# A nanobody against an acidic helical face of an MmcQ/YjbR protein

A surface that mixes carboxylates with nonpolar side chains poses a chemical problem: a binder has to shield the nonpolar groups from water without burying charges that have no partner. The site studied here, on an MmcQ/YjbR family DNA-binding protein from Erysipelothrix, was of this kind, with glutamates lying among leucines, tyrosines and a methionine.

Target sequence: MKPEKIKQVCLQNKGTVYDFKEEWNAERALVGGKMYLMMGTNKEGDPIVTVKAEPSEGARYREMYPGIITEGYYMNKVHWISIRMDKEVDETLIETLINESYELIFKSLTKKMQTEIK

Starting nanobody sequence: QVQLVESGGGSVQAGGSLRLSCAASGVTSGIIAMGWFRQAPGKQREFVAAITVSLGATYYADSVKGRFTITRDNAKNTMYLQMDSLKPEDTAVYYCNALGRLSRYSPGFYWGQGTQVTVSS

A model of the two together, with the target as the first chain:
Amino acid sequence: MKPEKIKQVCLQNKGTVYDFKEEWNAERALVGGKMYLMMGTNKEGDPIVTVKAEPSEGARYREMYPGIITEGYYMNKVHWISIRMDKEVDETLIETLINESYELIFKSLTKKMQTEIK
Amino acid sequence: QVQLVESGGGSVQAGGSLRLSCAASGVTSGIIAMGWFRQAPGKQREFVAAITVSLGATYYADSVKGRFTITRDNAKNTMYLQMDSLKPEDTAVYYCNALGRLSRYSPGFYWGQGTQVTVSS
């Protein structure tokens, strides 16, 4: 999936702010001030997208896509996964992971914030 | 709901071959990927192989790469695992697994009942 398509998928999620974090040299998608996606490179320079996942699901994704889906780079390894963007991966899977991450972060917001966004 | 039914397990001598099948039924339109996991006695369940629905991309655990081949018949919603050059360490219960999309925001994982593969020296 191309980087522009990643941004387009994120912007379809209500309340998304898409920015660039200079300190990380990475693009981000946020909802309610909390990040749900980071797009940049790992330490080896490989292009990655990092998203939040339920721990048991994240472990499963890493098992099913060895070398493609890994523990989250720069993030809590239990709750985040990184997707290699230089590998061939079904776009339907990438969209599902982005949207699940959005929902997990959105649900973590206060009820007031959830109401204001929706 | 997706139901997964494995078949093709059995006993073979080392160096032999088996072919496992996993038929998916029910609401199968949301399936993104299918795969095989295995569990040997006293060990944790481990990944064996996966195939994606849209691209047909395949992924293998290092321990089976070059010996096992995963394929899928899209028309029958059936996945196969051809296991060649079998070793005693391949002895395990083999589980079919499917990753599906339940909603825009919610994935689902489905499991079969498992089929026993036994490889004798």
């Amino acid at each position: 999936m191309k980087p522009e398509k990643i941004k387009q998928v994120c912007l379809q999620n209500k309340g998304t702010v898409y920015d660039f974090k200079e300190e990380w040299n990475a693009e981000r998608a946020l909802v309610g001030g909390k990040m749900y996606l980071m797009m940049g490179t790992n330490k080896e320079g490989d292009p990655i997208v990092t998203v939040k996942a339920e721990p048991s699901e994240g472990a499963r994704y890493r098992e099913m896509y060895p070398g493609i889906i890994t523990e989250g780079y720069y993030m809590n390894k239990v709750h985040w996964i990184s997707i290699r963007m230089d590998k061939e991966v079904d776009e339907t899977l990438i969209e599902t992971l982005i949207n699940e991450s959005y929902e997990l972060i959105f649900k973590s917001l206060t009820k007031k914030m959830q109401t204001e966004i929706k | 709901q997706v139901q997964l039914v494995e078949s093709g397990g059995g006993s073979v001598q080392a160096g032999g071959s088996l072919r496992l099948s996993c038929a998916a039924s029910g609401v199968t339109s949301g399936i993104i990927a299918m795969g095989w996991f295995r569990q040997a006695p006293g060990k944790q369940r481990e990944f064996v192989a996966a195939i994606t629905v849209s691209l047909g991309a395949t992924y293998y655990a290092d321990s089976v790469k070059g010996r096992f081949t995963i394929t899928r018949d899209n028309a029958k919603n059936t996945m196969y695992l051809q296991m060649d050059s079998l070793k005693p360490e391949d002895t395990a219960v083999y589980y079919c697994n499917a990753l599906g999309r339940l909603s825009r925001y919610s994935p689902g994982f489905y499991w079969g009942q498992g089929t026993q593969v036994t490889v004798s020296s």

Every structure and every effect on binding came from a model that predicts complexes and rates their interfaces, and none was measured. Each variant was compared with the baseline, meaning the best design up to that point. Residues were numbered sequentially along each chain, not by an antibody scheme.

## CDR3 and CDR2 at the edges of the site

The mutation Y105R replaced a CDR3 tyrosine that lay against target N99, Y102 and E103. Predicted affinity fell sharply, and the model could not place the variant with confidence. Arginine might have seemed a natural partner for target E103, but in this version of the loop, directly after binder R104, a second positive charge apparently could not make up for the lost ring.

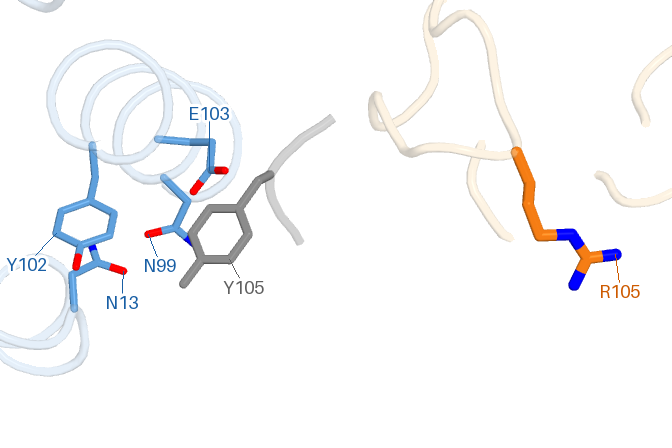
Y105R laid onto the earlier design's pose, with the old side chain in gray, the new one in orange and target N13, N99, Y102 and E103 in blue. Dashes in these pictures mark polar contacts in a single prediction; some don't hold up in repeat predictions, and the text doesn't count them.

In CDR2, Y59L removed a tyrosine that touched target Y65, P66 and I68 and hydrogen-bonded to the backbone of E88. The change was predicted to be severely damaging. No reliable pose emerged, but leucine is shorter and has no hydroxyl, so it probably could neither cover these loop residues nor replace the hydrogen bond.

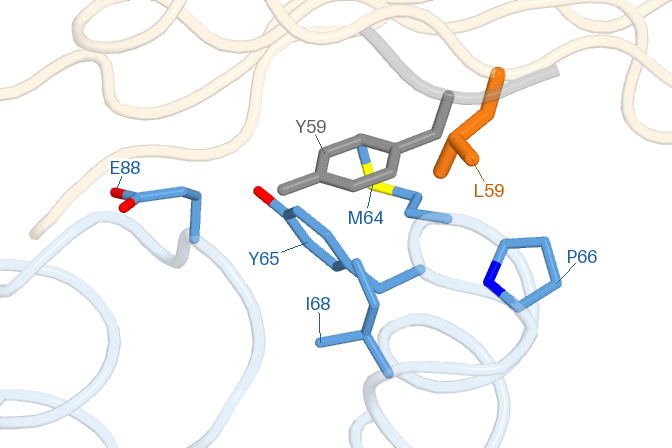
Y59L beside target M64, Y65, P66, I68 and E88.

R101T shortened a CDR3 arginine that only grazed target T92 and T96. By the model, this variant was less likely to bind, and its placement was uncertain. Such light contacts did not explain the loss, although a positive charge may have been useful near an acidic surface.

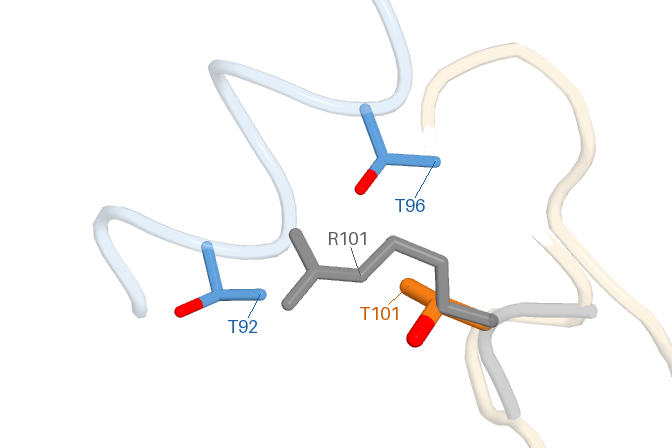
R101T with target T92 and T96.

L55T altered a CDR2 leucine that rested on target E88, V89 and D90 and made a backbone hydrogen bond to D90. The variant was far inferior by the score and gave no dependable structure. A small, polar, β-branched residue probably covered this target loop less well than leucine. The starting design remained the baseline.

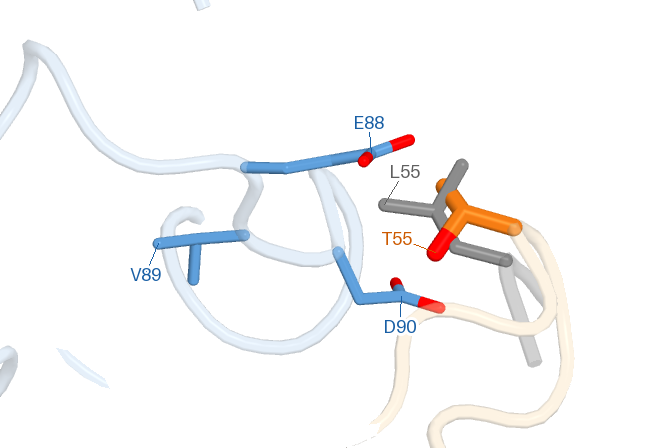
L55T next to target E88, V89 and D90.

## CDR3 and the space between the target helices

P107L exchanged a CDR3 proline whose only contact was target E100. Predicted affinity rose greatly, and the variant became the baseline. The leucine reached target Y61, L93, T96 and L97, and its backbone hydrogen-bonded to E100. Elsewhere, binder R104 gained a backbone hydrogen bond to target N99 and binder F109 met target M64, while binder I32 and T52 lost their contacts with target T92 and D90, respectively. The likely benefit was that leucine filled a largely nonpolar pocket between the helices and also supplied the backbone NH that proline lacks.

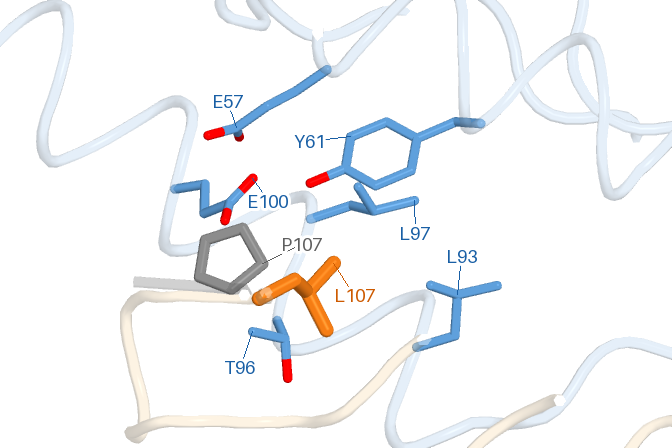
P107L among target E57, Y61, L93, T96, L97 and E100.

At the neighboring binder position, G108K put lysine in place of a glycine that had no persistent contact with the target. The mutation was predicted to be advantageous and was carried forward. The lysine found no lasting partner either, and binder L99 lost touch with target M64, so the contacts did not account for the gain. Long-range attraction to the acidic target, or a less flexible loop, may have contributed.

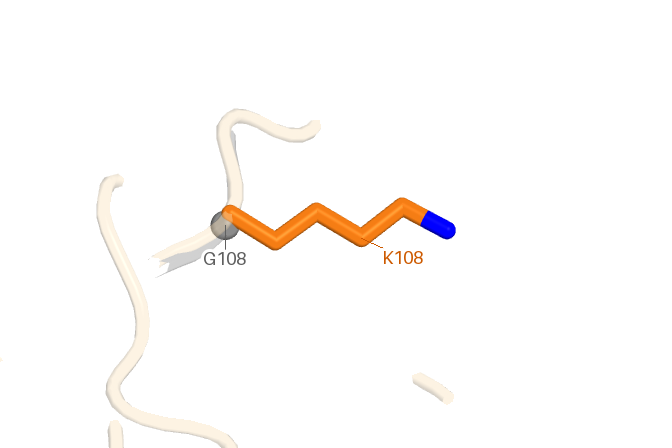
G108K, with no target residue close enough to be drawn.

One variant combined L99A, L107E and F109S. In the baseline, binder L99 touched target Y61, L107 occupied the pocket, and F109 lay across target E57, R60, Y61 and M64. Together the mutations were predicted to destabilize the complex greatly, and no trustworthy pose was found. They removed much nonpolar surface and put an acid near target E100, but their separate effects could not be told apart.

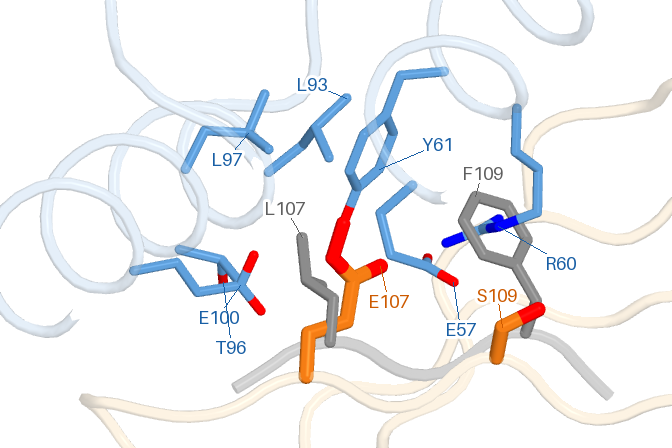
L107E and F109S with target E57, R60, Y61, L93, T96, L97 and E100.

L107P restored the original proline while keeping K108, replacing the leucine that contacted target Y61, L93, T96, L97 and E100. By the model, the variant was much less likely to bind. Proline reached only target T96 and E100, and the backbone hydrogen bonds to E100 and N99 disappeared. Added contacts from binder I32 and S54 evidently did not compensate, which supported the earlier interpretation of the leucine's role.

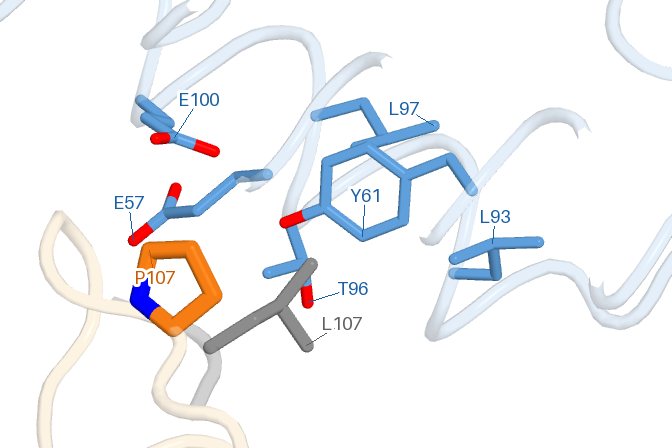
L107P facing target Y61, L93, T96, L97 and E100.

L107K gave that same pocket-filling position a long, positively charged side chain. Predicted affinity dropped steeply. The lysine formed salt bridges with target E57 and E100 and touched T96, but no longer contacted Y61, L93 or L97, and the backbone hydrogen bonds to E100 and N99 were again lost. Charge pairing therefore appeared to be worth less here than the leucine's nonpolar fit.

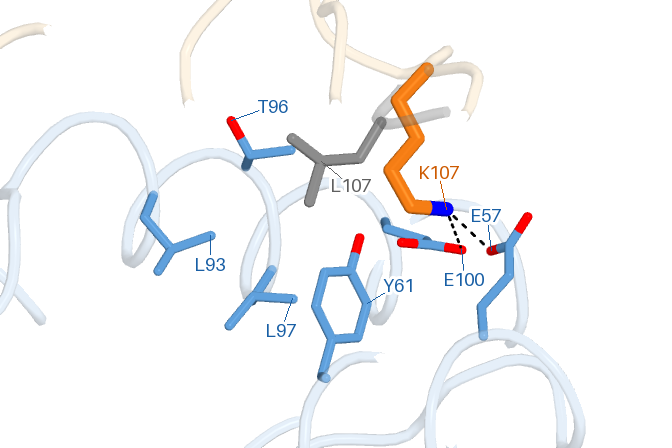
L107K with target E57, Y61, L93, T96, L97 and E100.

F109L substituted an aliphatic side chain for the binder ring that spanned target E57, R60, Y61 and M64. This variant was inferior by the score. Leucine retained only the contact with R60, although binder L99 regained target M64. The broad, flat ring probably covered this helix in a way that a smaller hydrophobic residue could not.

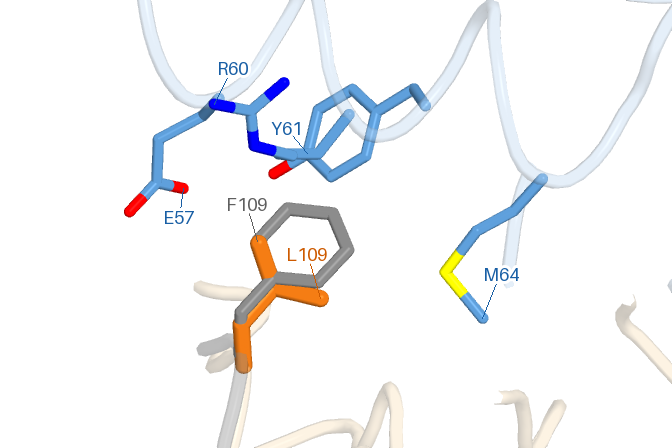
F109L against target E57, R60, Y61 and M64.

## The CDR3 tip and the rim around target N99

Y105L changed the binder tyrosine that now lay against target N99 and E103. The mutation was predicted to be highly damaging. Leucine touched the same residues, and binder R104 and F37 even gained contacts with target N99 and R60, respectively. The contacts thus offered no explanation, although a purely nonpolar side chain may have been a poor match for this polar rim.

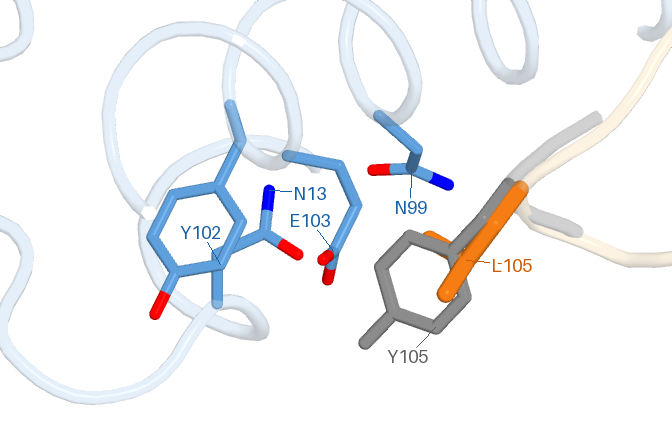
Y105L near target N13, N99, Y102 and E103.

S54R, L55F and Y105V were introduced together. Binder S54 had brushed target D90, L55 had rested on target E88 and V89, and Y105 on target N99 and E103. The combination was far inferior by the score. Binder R54 only skimmed target D90 and E91, while F55 and V105 kept their predecessors' partners. The result resembled that of Y105L and was consistent with a penalty for aliphatic residues there, but the CDR2 mutations could also have been responsible.

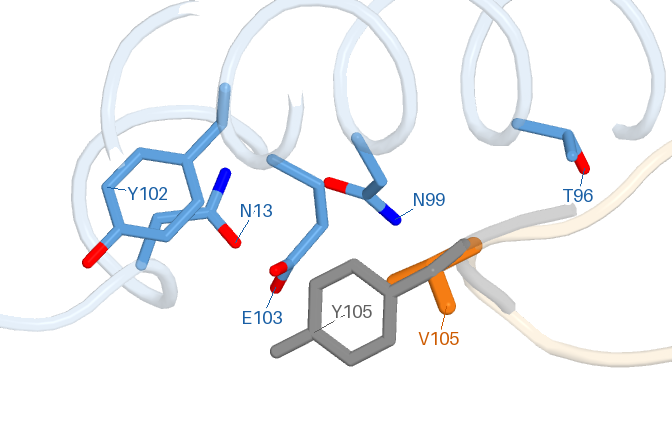
Y105V with target N13, T96, N99, Y102 and E103.

Another variant joined G100L, R104P and Y105R. Binder G100 had no regular target contact, R104 hydrogen-bonded to target N13 and, through backbone, to N99, and Y105 lay on target N99 and E103. The set was predicted to stabilize the complex, and all three mutations entered the baseline.

Binder R105 kept the tyrosine's contacts, formed a salt bridge with target E103 and took over the hydrogen bond to N13. Binder P104 preserved the backbone bond to target N99, while binder L100 made no consistent contact. Because Y105R alone had been very damaging in the starting design, its effect appeared to depend on context. Proline may have shaped the turn or relieved repulsion between adjacent arginines, but binder L100, L107 and K108 also differed from that earlier setting, and no single mutation could be credited.

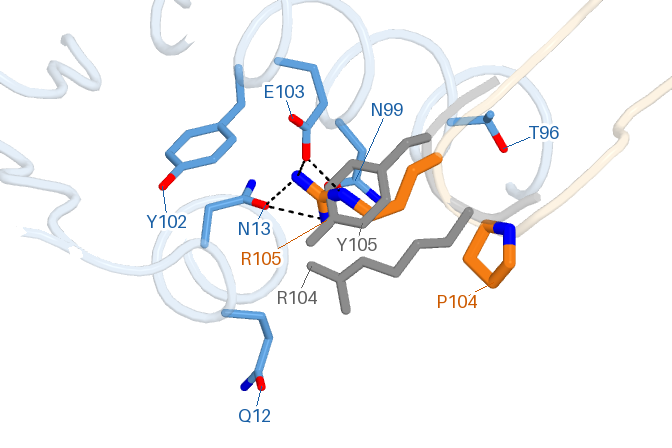
Y105R and R104P beside target Q12, N13, T96, N99, Y102 and E103.

## The central surface around target Y61 and M64

On this baseline, L107R replaced the leucine lodged among target Y61, L93, T96, L97 and E100. The model judged the variant far less likely to bind and could not settle on a pose. As with lysine, a charged group probably could not substitute for leucine in the pocket, despite the nearby glutamates.

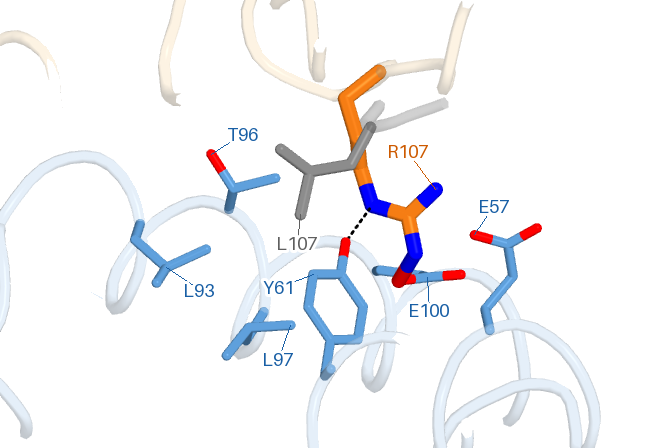
L107R among target E57, Y61, L93, T96, L97 and E100.

R105K, S106D and L107V changed consecutive CDR3 residues. Binder R105 had engaged target N13, N99 and E103, S106 had lightly touched target T96 and E100, and L107 had filled the pocket. Predicted affinity fell by a wide margin, with no reliable structure to inspect. Lysine's more limited hydrogen bonding, an aspartate near target E100 and valine's shorter reach were all plausible causes, and none was isolated.

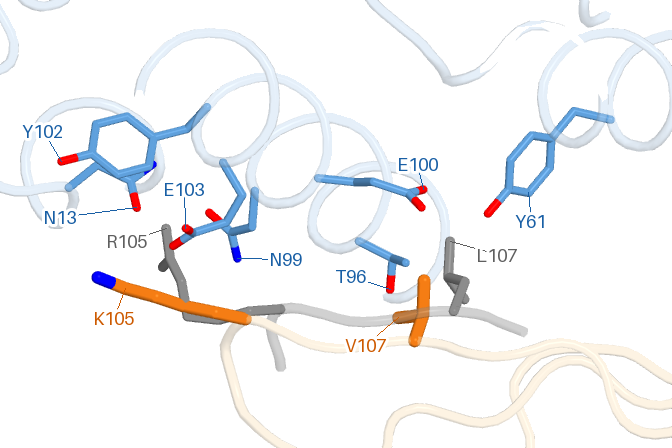
L107V and R105K with target N13, Y61, T96, N99, E100, Y102 and E103.

In CDR1, G35S added a small polar side chain where glycine had made only marginal contact with target M64. The mutation was predicted to destabilize the complex and was not kept. The serine lay against M64, while binder N97 lost its own contact with that residue. Glycine may have left room that the methionine needed.

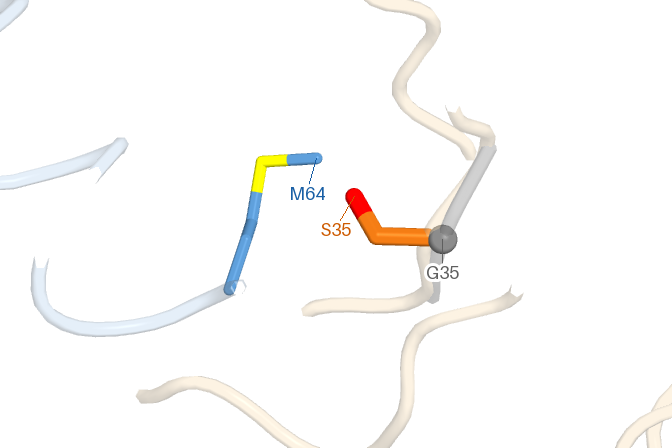
G35S next to target M64.

## The interface as a whole

The best design carried G100L, R104P, Y105R, P107L and G108K. It was far superior to the starting nanobody by the score, and its interface was predicted with confidence.

Final nanobody sequence: QVQLVESGGGSVQAGGSLRLSCAASGVTSGIIAMGWFRQAPGKQREFVAAITVSLGATYYADSVKGRFTITRDNAKNTMYLQMDSLKPEDTAVYYCNALLRLSPRSLKFYWGQGTQVTVSS

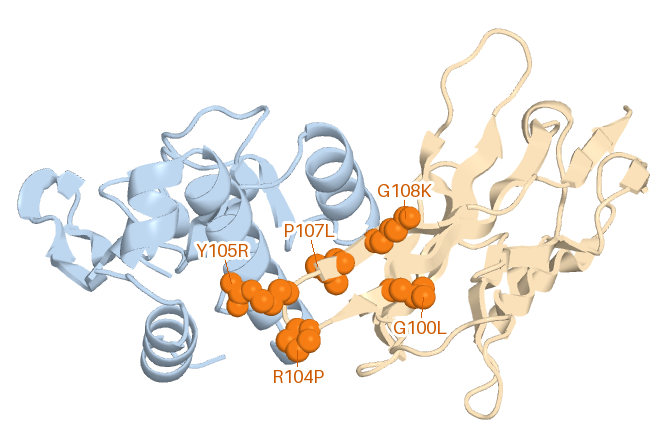
The whole final complex, with the target in pale blue, the binder in pale orange and the side chains that differ from the start as orange spheres.

Above all, the predictions favored leucine at binder position 107, seated among target Y61, L93, T96 and L97 with a backbone hydrogen bond to E100. Beside it, they preferred an aromatic F109 across target E57, R60, Y61 and M64, on a helix that binder framework residues F37, F47 and W111 also covered. At the rim formed by target N13, N99 and E103, they favored a large side chain capable of hydrogen bonding at binder position 105: tyrosine in the original loop, or arginine in the remodeled loop containing L100 and P104. Binder Y59, L55 and R101 were each preferred to the one replacement tested alone, and lysine was preferred to glycine at 108 despite making no steady contact.

The predictions disfavored proline or a charged residue at binder position 107, leucine at 105 or 109, and even a serine in place of G35. Although the target was acidic, positive charge suited only certain positions around the edge of the modeled interface, while its center called for closely fitting nonpolar side chains.